# Fitting a minibinder to DOPA 4,5-dioxygenase

How can one small protein satisfy histidines, exposed charges and greasy leucines all at once? That was the problem posed by this site on DOPA 4,5-dioxygenase from Dikarya. Polar groups that lose their water need new partners, while hydrocarbon needs a close-fitting cover. The structures and binding effects here were all computed, not measured, and may be mistaken.

The target sequence: MADPSLYTYPSPLKGYEDLPTLPDEKNDSGPNAKSYINPPSATKSSAYTQFPSPITNGTRGGFDIHIYFQQTSESQTTYAKQLHERIRREFPELRVYSLFERPIGPHPIGMFEVNVFTPEQFGAFVSWLVVWRGPLSALVHPNTGEDLRDHSQRATWLGQPFPLDLGLLRELTSKA

The starting binder, a helical design of 64 residues: GRLTPEELRQALDTKARFMRLLAKAKREAGMTLYQFFGYLAENDPEFYDLVMRRMRALVAHRNS

A model of the two together, with the target as the first chain:
């Protein structure tokens, strides 16, 4: 049975309730036309330099990116191996794990994993991956300590999503 | 499908053993769950297959 708490969320205005009403003014022309004129801020959001809570920066990093390939397809396996090498050459500071050329655990096909540790790394790697993933799909999920939620509600896919064995994951993260 | 009482006990025993070994791998080697699965698949494929079979049986049992 689905856990109802997975579908309740705090207000995105928590902590902002007592601020003045935002202006409705919009830019009239130029590249910003029809966008709102936002009040300036003295400092940038901390989200530019730190992942927001509850995303952790422990030994696993802030996000895991799983890049999937159909291991029975020679062309996809070749592409995945070439992409894996390219990532290691382009982003030597990222943690890159070995390819699994078969289903492992809840993953339905071959995959390899990349970890990113900062918002800067996340922005650089994910935008780069949009361009270079080719025919391969990628799962992007945070690390918050809630593995099931991180792989489901908090997951984002680049390309075609694949069904993870979430039942297996739930079994392995539940108490005995 | 539903497991018999004996099958359920065996599956739960296998889960407990896997979880103890996973905890040790996390503590001593810094492995993630997925790295530990990969390690077992390579180095103890019989136990890996048993774990996967019995955990999936538990999932099916709970859904029945």
């Amino acid at each position: 049975m689905a856990d109802p708490s997975l579908y309740t969320y705090p207000s995105p205005l928590k902590g902002y309730e007592d601020l003045p009403t935002l202006p409705d003014e919009k830019n009239d022309s130029g590249p910003n036309a029809k966008s709102y004129i936002n009040p300036p801020s003295a400092t940038k959001s901390s989200a530019y330099t730190q992942f927001p809570s509850p995303i952790t920066n422990g030994t696993r990093g802030g996000f895991d990116i799983h890049i999937y390939f159909q291991q029975t397809s020679e062309s996809q396996t070749t592409y995945a191996k070439q992409l894996h090498e390219r990532i290691r050459r382009e982003f030597p500071e990222l943690r890159v794990y070995s390819l699994f050329e078969r289903p492992i655990g809840p993953h339905p096909i071959g995959m390899f994993e990349v970890n990113v540790f900062t918002p800067e790394q996340f922005g650089a790697f994910v935008s780069w991956l949009v361009v270079w993933r080719g025919p391969l799909s990628a799962l992007v999920h945070p690390n918050t300590g809630e593995d099931l939620r991180d792989h489901s509600q908090r997951a984002t896919w680049l390309g075609q999503p694949f069904p993870l064995d979430l039942g297996l994951l739930r079994e392995l993260t539940s108490k005995a | 499908g539903r497991l018999t009482p004996e099958e359920l006990r065996q599956a739960l025993d296998t889960k407990a053993r896997f979880m103890r070994l996973l905890a040790k791998a996390k503590r001593e080697a810094g492995m993630t769950l997925y790295q530990f699965f990969g390690y077992l698949a390579e180095n103890d494929p019989e136990f890996y297959d048993l774990v996967m079979r019995r955990m999936r049986a538990l999932v099916a049992h709970r859904n029945s």

Each mutant was built on the best binder so far, the working design, and compared with it. All substitutions were in the binder.

## Q10->E, A29->D and V59->I

Our summary for Q10->E, A29->D and V59->I: predicted binding went down. On the binder's third helix, V59 had rested on target G167, and isoleucine also reached L168 and E171. Positions 10 and 29 had no steady contact before or after, so the contacts did not explain the loss.

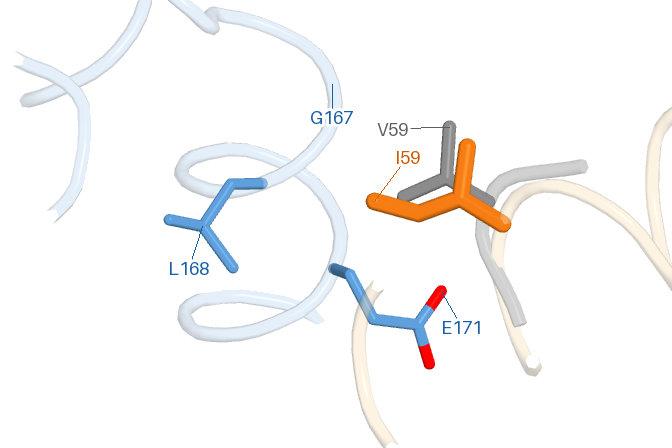
V59->I beside target G167, L168 and E171, with the old side chain gray, the new one orange and target residues blue. Dashes in these pictures mark polar contacts in a single prediction; the description keeps to bonds found in a majority of the models.

## F18->H and R62->H

With F18->H and R62->H, the binder was predicted to grip far worse. No reliable pose emerged. F18, on the first helix, had covered target L172, and R62 had formed a salt bridge with target E171. Histidine, more polar than phenylalanine and usually uncharged, probably suited neither job.

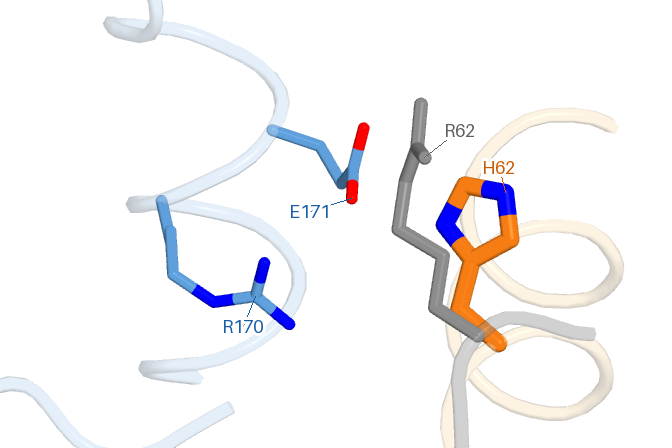
R62->H near target R170 and E171.

## Y34->H, L58->M and R62->P

Once Y34->H, L58->M and R62->P were introduced, the predicted interaction strengthened, and this mutant became the working design. On the second helix, Y34 had lain against target H66, P106 and H107 and hydrogen-bonded to H151. The smaller histidine let go of P106 but added a hydrogen bond to H107, a plausible benefit. M58 touched target E171 as leucine had, while proline gave up the salt bridge there.

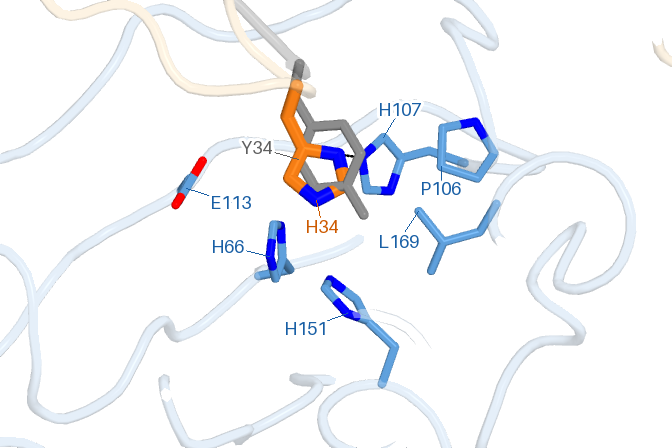
Y34->H among target H66, P106, H107, E113, H151 and L169.

## F18->D and Y48->V

Predicted binding strength for F18->D with Y48->V fell far below the working design's. The mutant could not be placed with confidence. Aspartate put a charge where a ring had covered target L172, and valine lacked the hydroxyl with which Y48, on the third helix, had bonded to the backbone of target G105. Either could have been responsible.

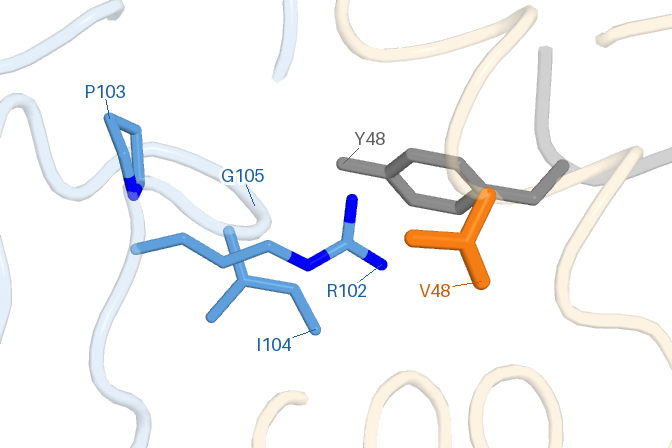
Y48->V beside target R102, P103, I104 and G105.

## H34->L and M55->N

According to the model, H34->L and M55->N greatly decreased binding. Leucine could not keep the hydrogen bonds to target H107 and H151, and only grazed H66 and H107. N55 still met target L168 and L172, adding E171, but set an amide against hydrocarbon. Both positions seemed chemically mismatched.

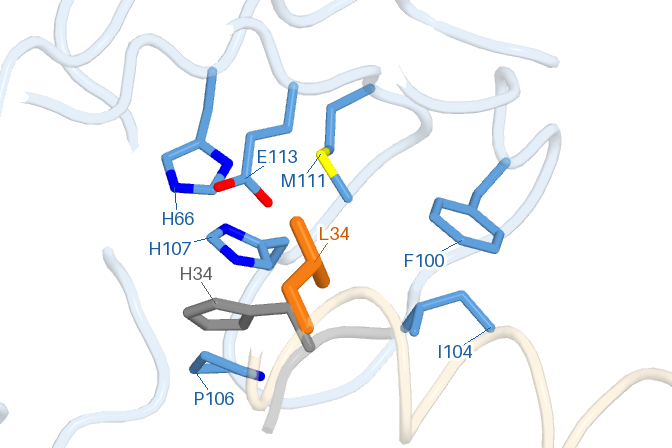
H34->L among target H66, F100, I104, P106, H107, M111 and E113.

## M19->V, E42->W and V59->N

For M19->V, E42->W and V59->N, predicted binding moved neither up nor down, and the working design stayed. Position 19 still just brushed target L172, and position 42 still lacked a steady partner. N59 kept the contact with target G167 and added a hydrogen bond to its backbone, without net benefit.

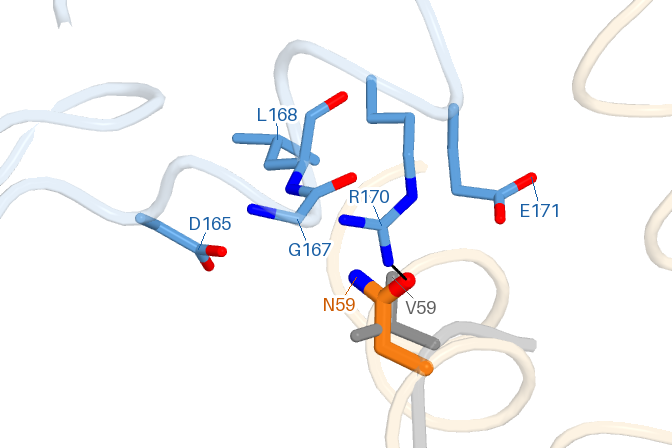
V59->N near target D165, G167, L168, R170 and E171.

## M19->A, M58->Y and V59->M

With M19->A, M58->Y and V59->M, the modelled grip was worse. Alanine lost a faint contact with target L172, Y58 remained against E171, and M59 spread from G167 onto L168 and E171. The contacts offered no clear cause.

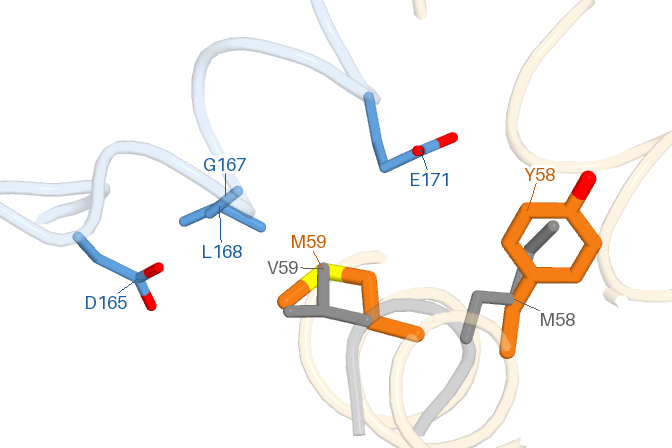
V59->M and M58->Y beside target D165, G167, L168 and E171.

## H34->N and P62->R

Once H34->N and P62->R were in, the computed interaction grew stronger, giving a new working design. Asparagine kept the hydrogen bonds to target H107 and H151, though it no longer packed against H107. R62 regained its salt bridge with target E171. Nearby, binder Q35 gained hydrogen bonds to target Y97 and N115, and binder L33 reached D147. The credit could not be divided.

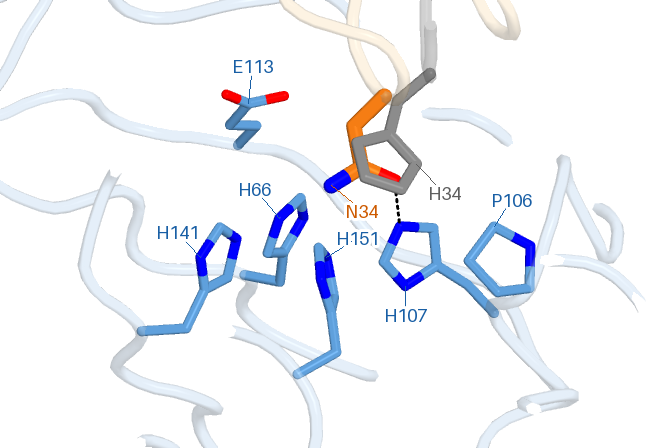
H34->N among target H66, P106, H107, E113, H141 and H151.

## A29->Y, Y48->R and R56->H

Modelled binding strength for A29->Y, Y48->R and R56->H was much lower. No dependable pose was found. A29 had only skimmed target R60, but Y48 had lain on target I104, R56 had paired with D165, and both had bonded to the G105 backbone. Disturbing their shared hold on that loop was a likely cause.

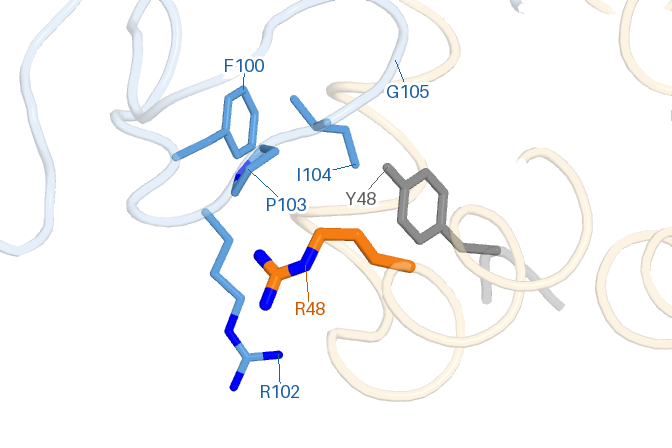
Y48->R beside target F100, R102, P103, I104 and G105.

## N34->D and M58->L

In the model, N34->D and M58->L left binding about the same, and neither was kept. Aspartate added hydrogen bonds to target H66 and H141 alongside those to H107 and H151. But its charge sat close to target D64, and repulsion may have cancelled the gain. L58 met target E171 just as methionine had.

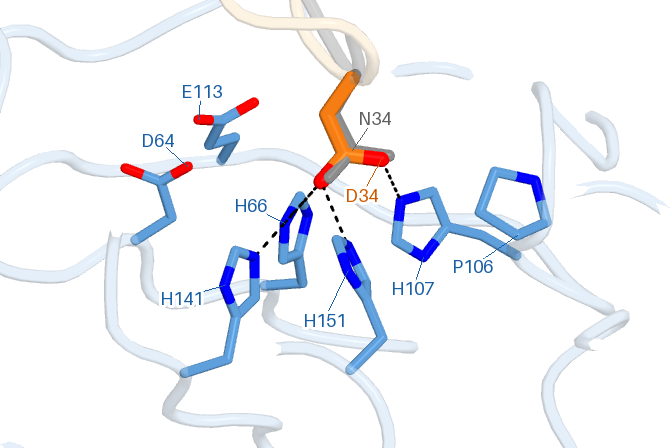
N34->D among target D64, H66, P106, H107, E113, H141 and H151.

## F18->M and Q35->W

For F18->M with Q35->W, the predicted direction was steeply downward. M18 still covered target L172. Tryptophan leaned on target R60 and Y97 but forfeited glutamine's hydrogen bonds to Y97, E113 and N115, while binder F37 slipped off G105 and P106. This suggested that bulk at 35 unsettled the second helix.

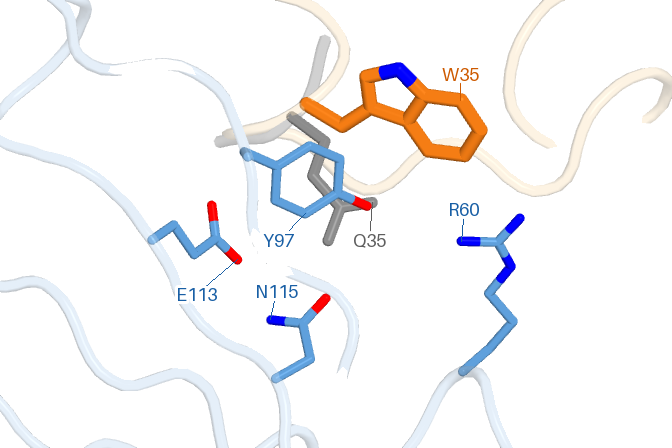
Q35->W beside target R60, Y97, E113 and N115.

## K15->Y, A41->G and R62->K

With K15->Y, A41->G and R62->K, the expected grip loosened. Y15 touched target L172 and still bonded to the E171 backbone, but lost lysine's salt bridge to E171 and hydrogen bonds to S174. K62 preserved its own salt bridge. G41 withdrew from light contacts with target F100 and R102, and glycine may also have destabilized the helix.

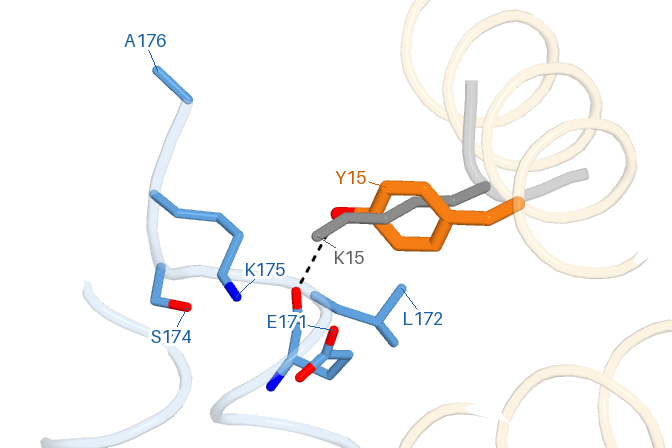
K15->Y near target E171, L172, S174, K175 and A176.

## E42->W and M55->I

After E42->W and M55->I, the predicted interaction persisted much as before, so the working design stood. W42 added target S98 to its contact with F100, and I55 traded target L172 for L168 and E171. Both positions appeared to have some latitude.

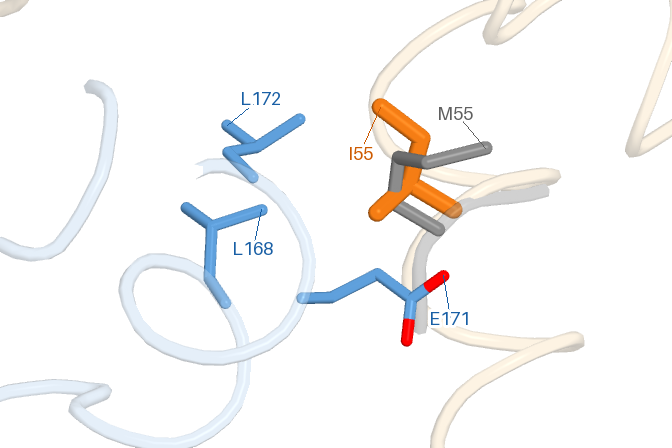
M55->I beside target L168, E171 and L172.

## N34->Y and Y48->V

Computed binding strength for N34->Y with Y48->V was far lower. Y34 rested on target P106 and H107 without asparagine's hydrogen bonds. V48 scarcely reached target R102 and I104 and lost the bond to G105. Since the starting binder had accommodated Y34, the loss of Y48 was a reasonable suspect, though it was never tested alone.

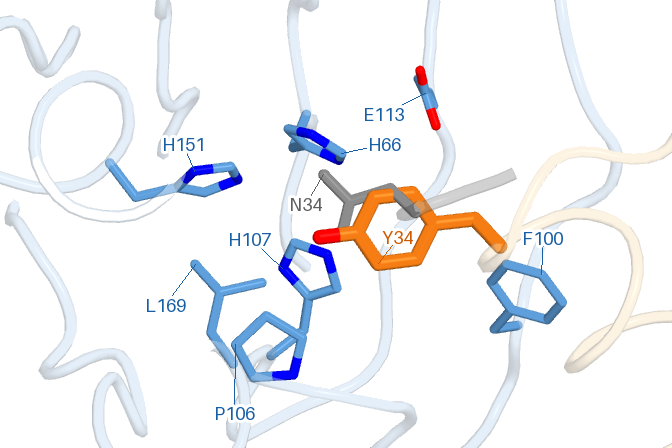
N34->Y among target H66, F100, P106, H107, E113, H151 and L169.

## M19->K and Q35->E

According to the model, M19->K and Q35->E hardly affected binding, and they were not carried forward. K19 exchanged a glancing contact with target L172 for a hydrogen bond to the S174 backbone, which binder K15 lost. E35 kept target Y97 and swapped bonds to E113 and N115 for a salt bridge with R60, apparently an even trade.

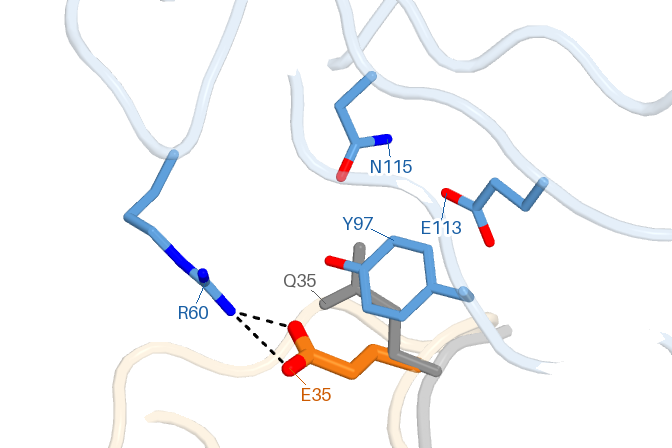
Q35->E beside target R60, Y97, E113 and N115.

## V51->F and V59->I

For V51->F with V59->I, predicted binding went up, and this mutant became the working design. V51, on the third helix, had made no steady contact, whereas phenylalanine reached target L172, which binder M55 released. I59 settled on target E171, where valine had only brushed. Because V59->I had also appeared in a losing mutant, the new ring seemed the likelier contributor, though the backgrounds differed.

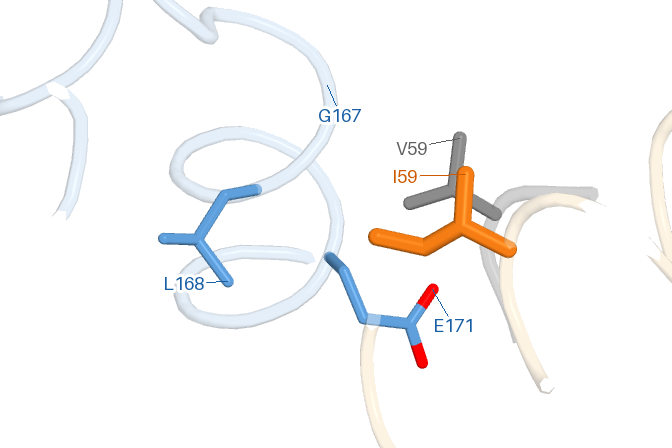
V59->I beside target G167, L168 and E171.

## K15->T, T32->D and F37->Q

With K15->T, T32->D and F37->Q, the predicted grip was much weaker. T15 left target E171 and L172 for K175. F37 had spanned target G105, P106, L168 and L172, but glutamine made only faint contacts, and binder N34 lost its bond to target H107. The loop residue D32 gained a salt bridge with target R60, which apparently could not compensate.

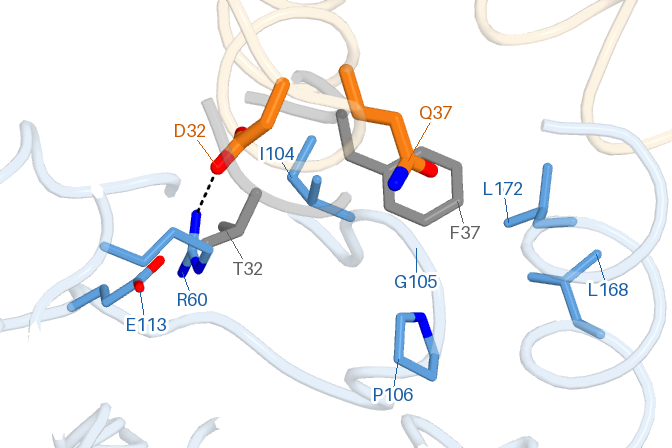
F37->Q and T32->D near target R60, I104, G105, P106, E113, L168 and L172.

## What the target wanted

The best design overall: GRLTPEELRQALDTKARFMRLLAKAKREAGMTLNQFFGYLAENDPEFYDLFMRRMRAMIAHRNS

It carried Y34->N, V51->F, L58->M and V59->I, had a confidently modelled interface, and was predicted to bind far better than the start.

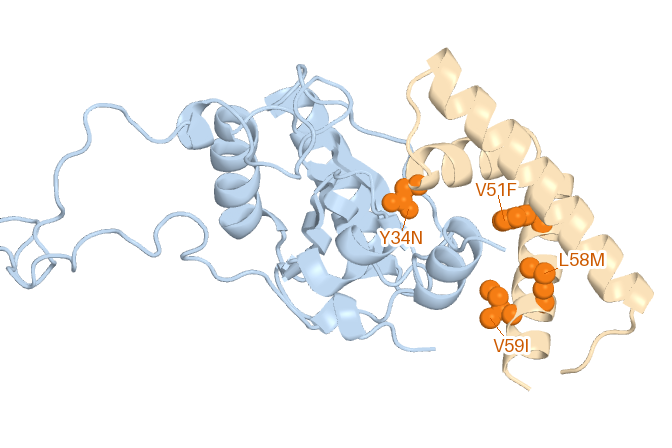
The final complex, with the target pale blue, the binder pale orange and side chains that differ from the start as orange spheres.

The predictions favored hydrophobic cover for target L168 and L172, supplied by binder F18, L33, F37, F51, M52 and M55. Among the target's histidines, they favored a compact hydrogen-bonding residue at 34, with glutamine or glutamate at 35 facing target Y97. Binder Y48 held the backbone of target G105, and positive side chains at 15, 56 and 62 paired with target E171 and D165, although the charge at 62 was once lost in an improved mutant. Positions 19, 42, 58 and 59 appeared more forgiving.

The substitutions to avoid were inferred from combinations: polar residues at 18, 37 or 55, leucine at 34, tryptophan at 35, and loss of K15 or Y48. Extra contacts alone often brought no gain, and the predictions preferred polar groups facing polar partners and hydrocarbon over the leucines.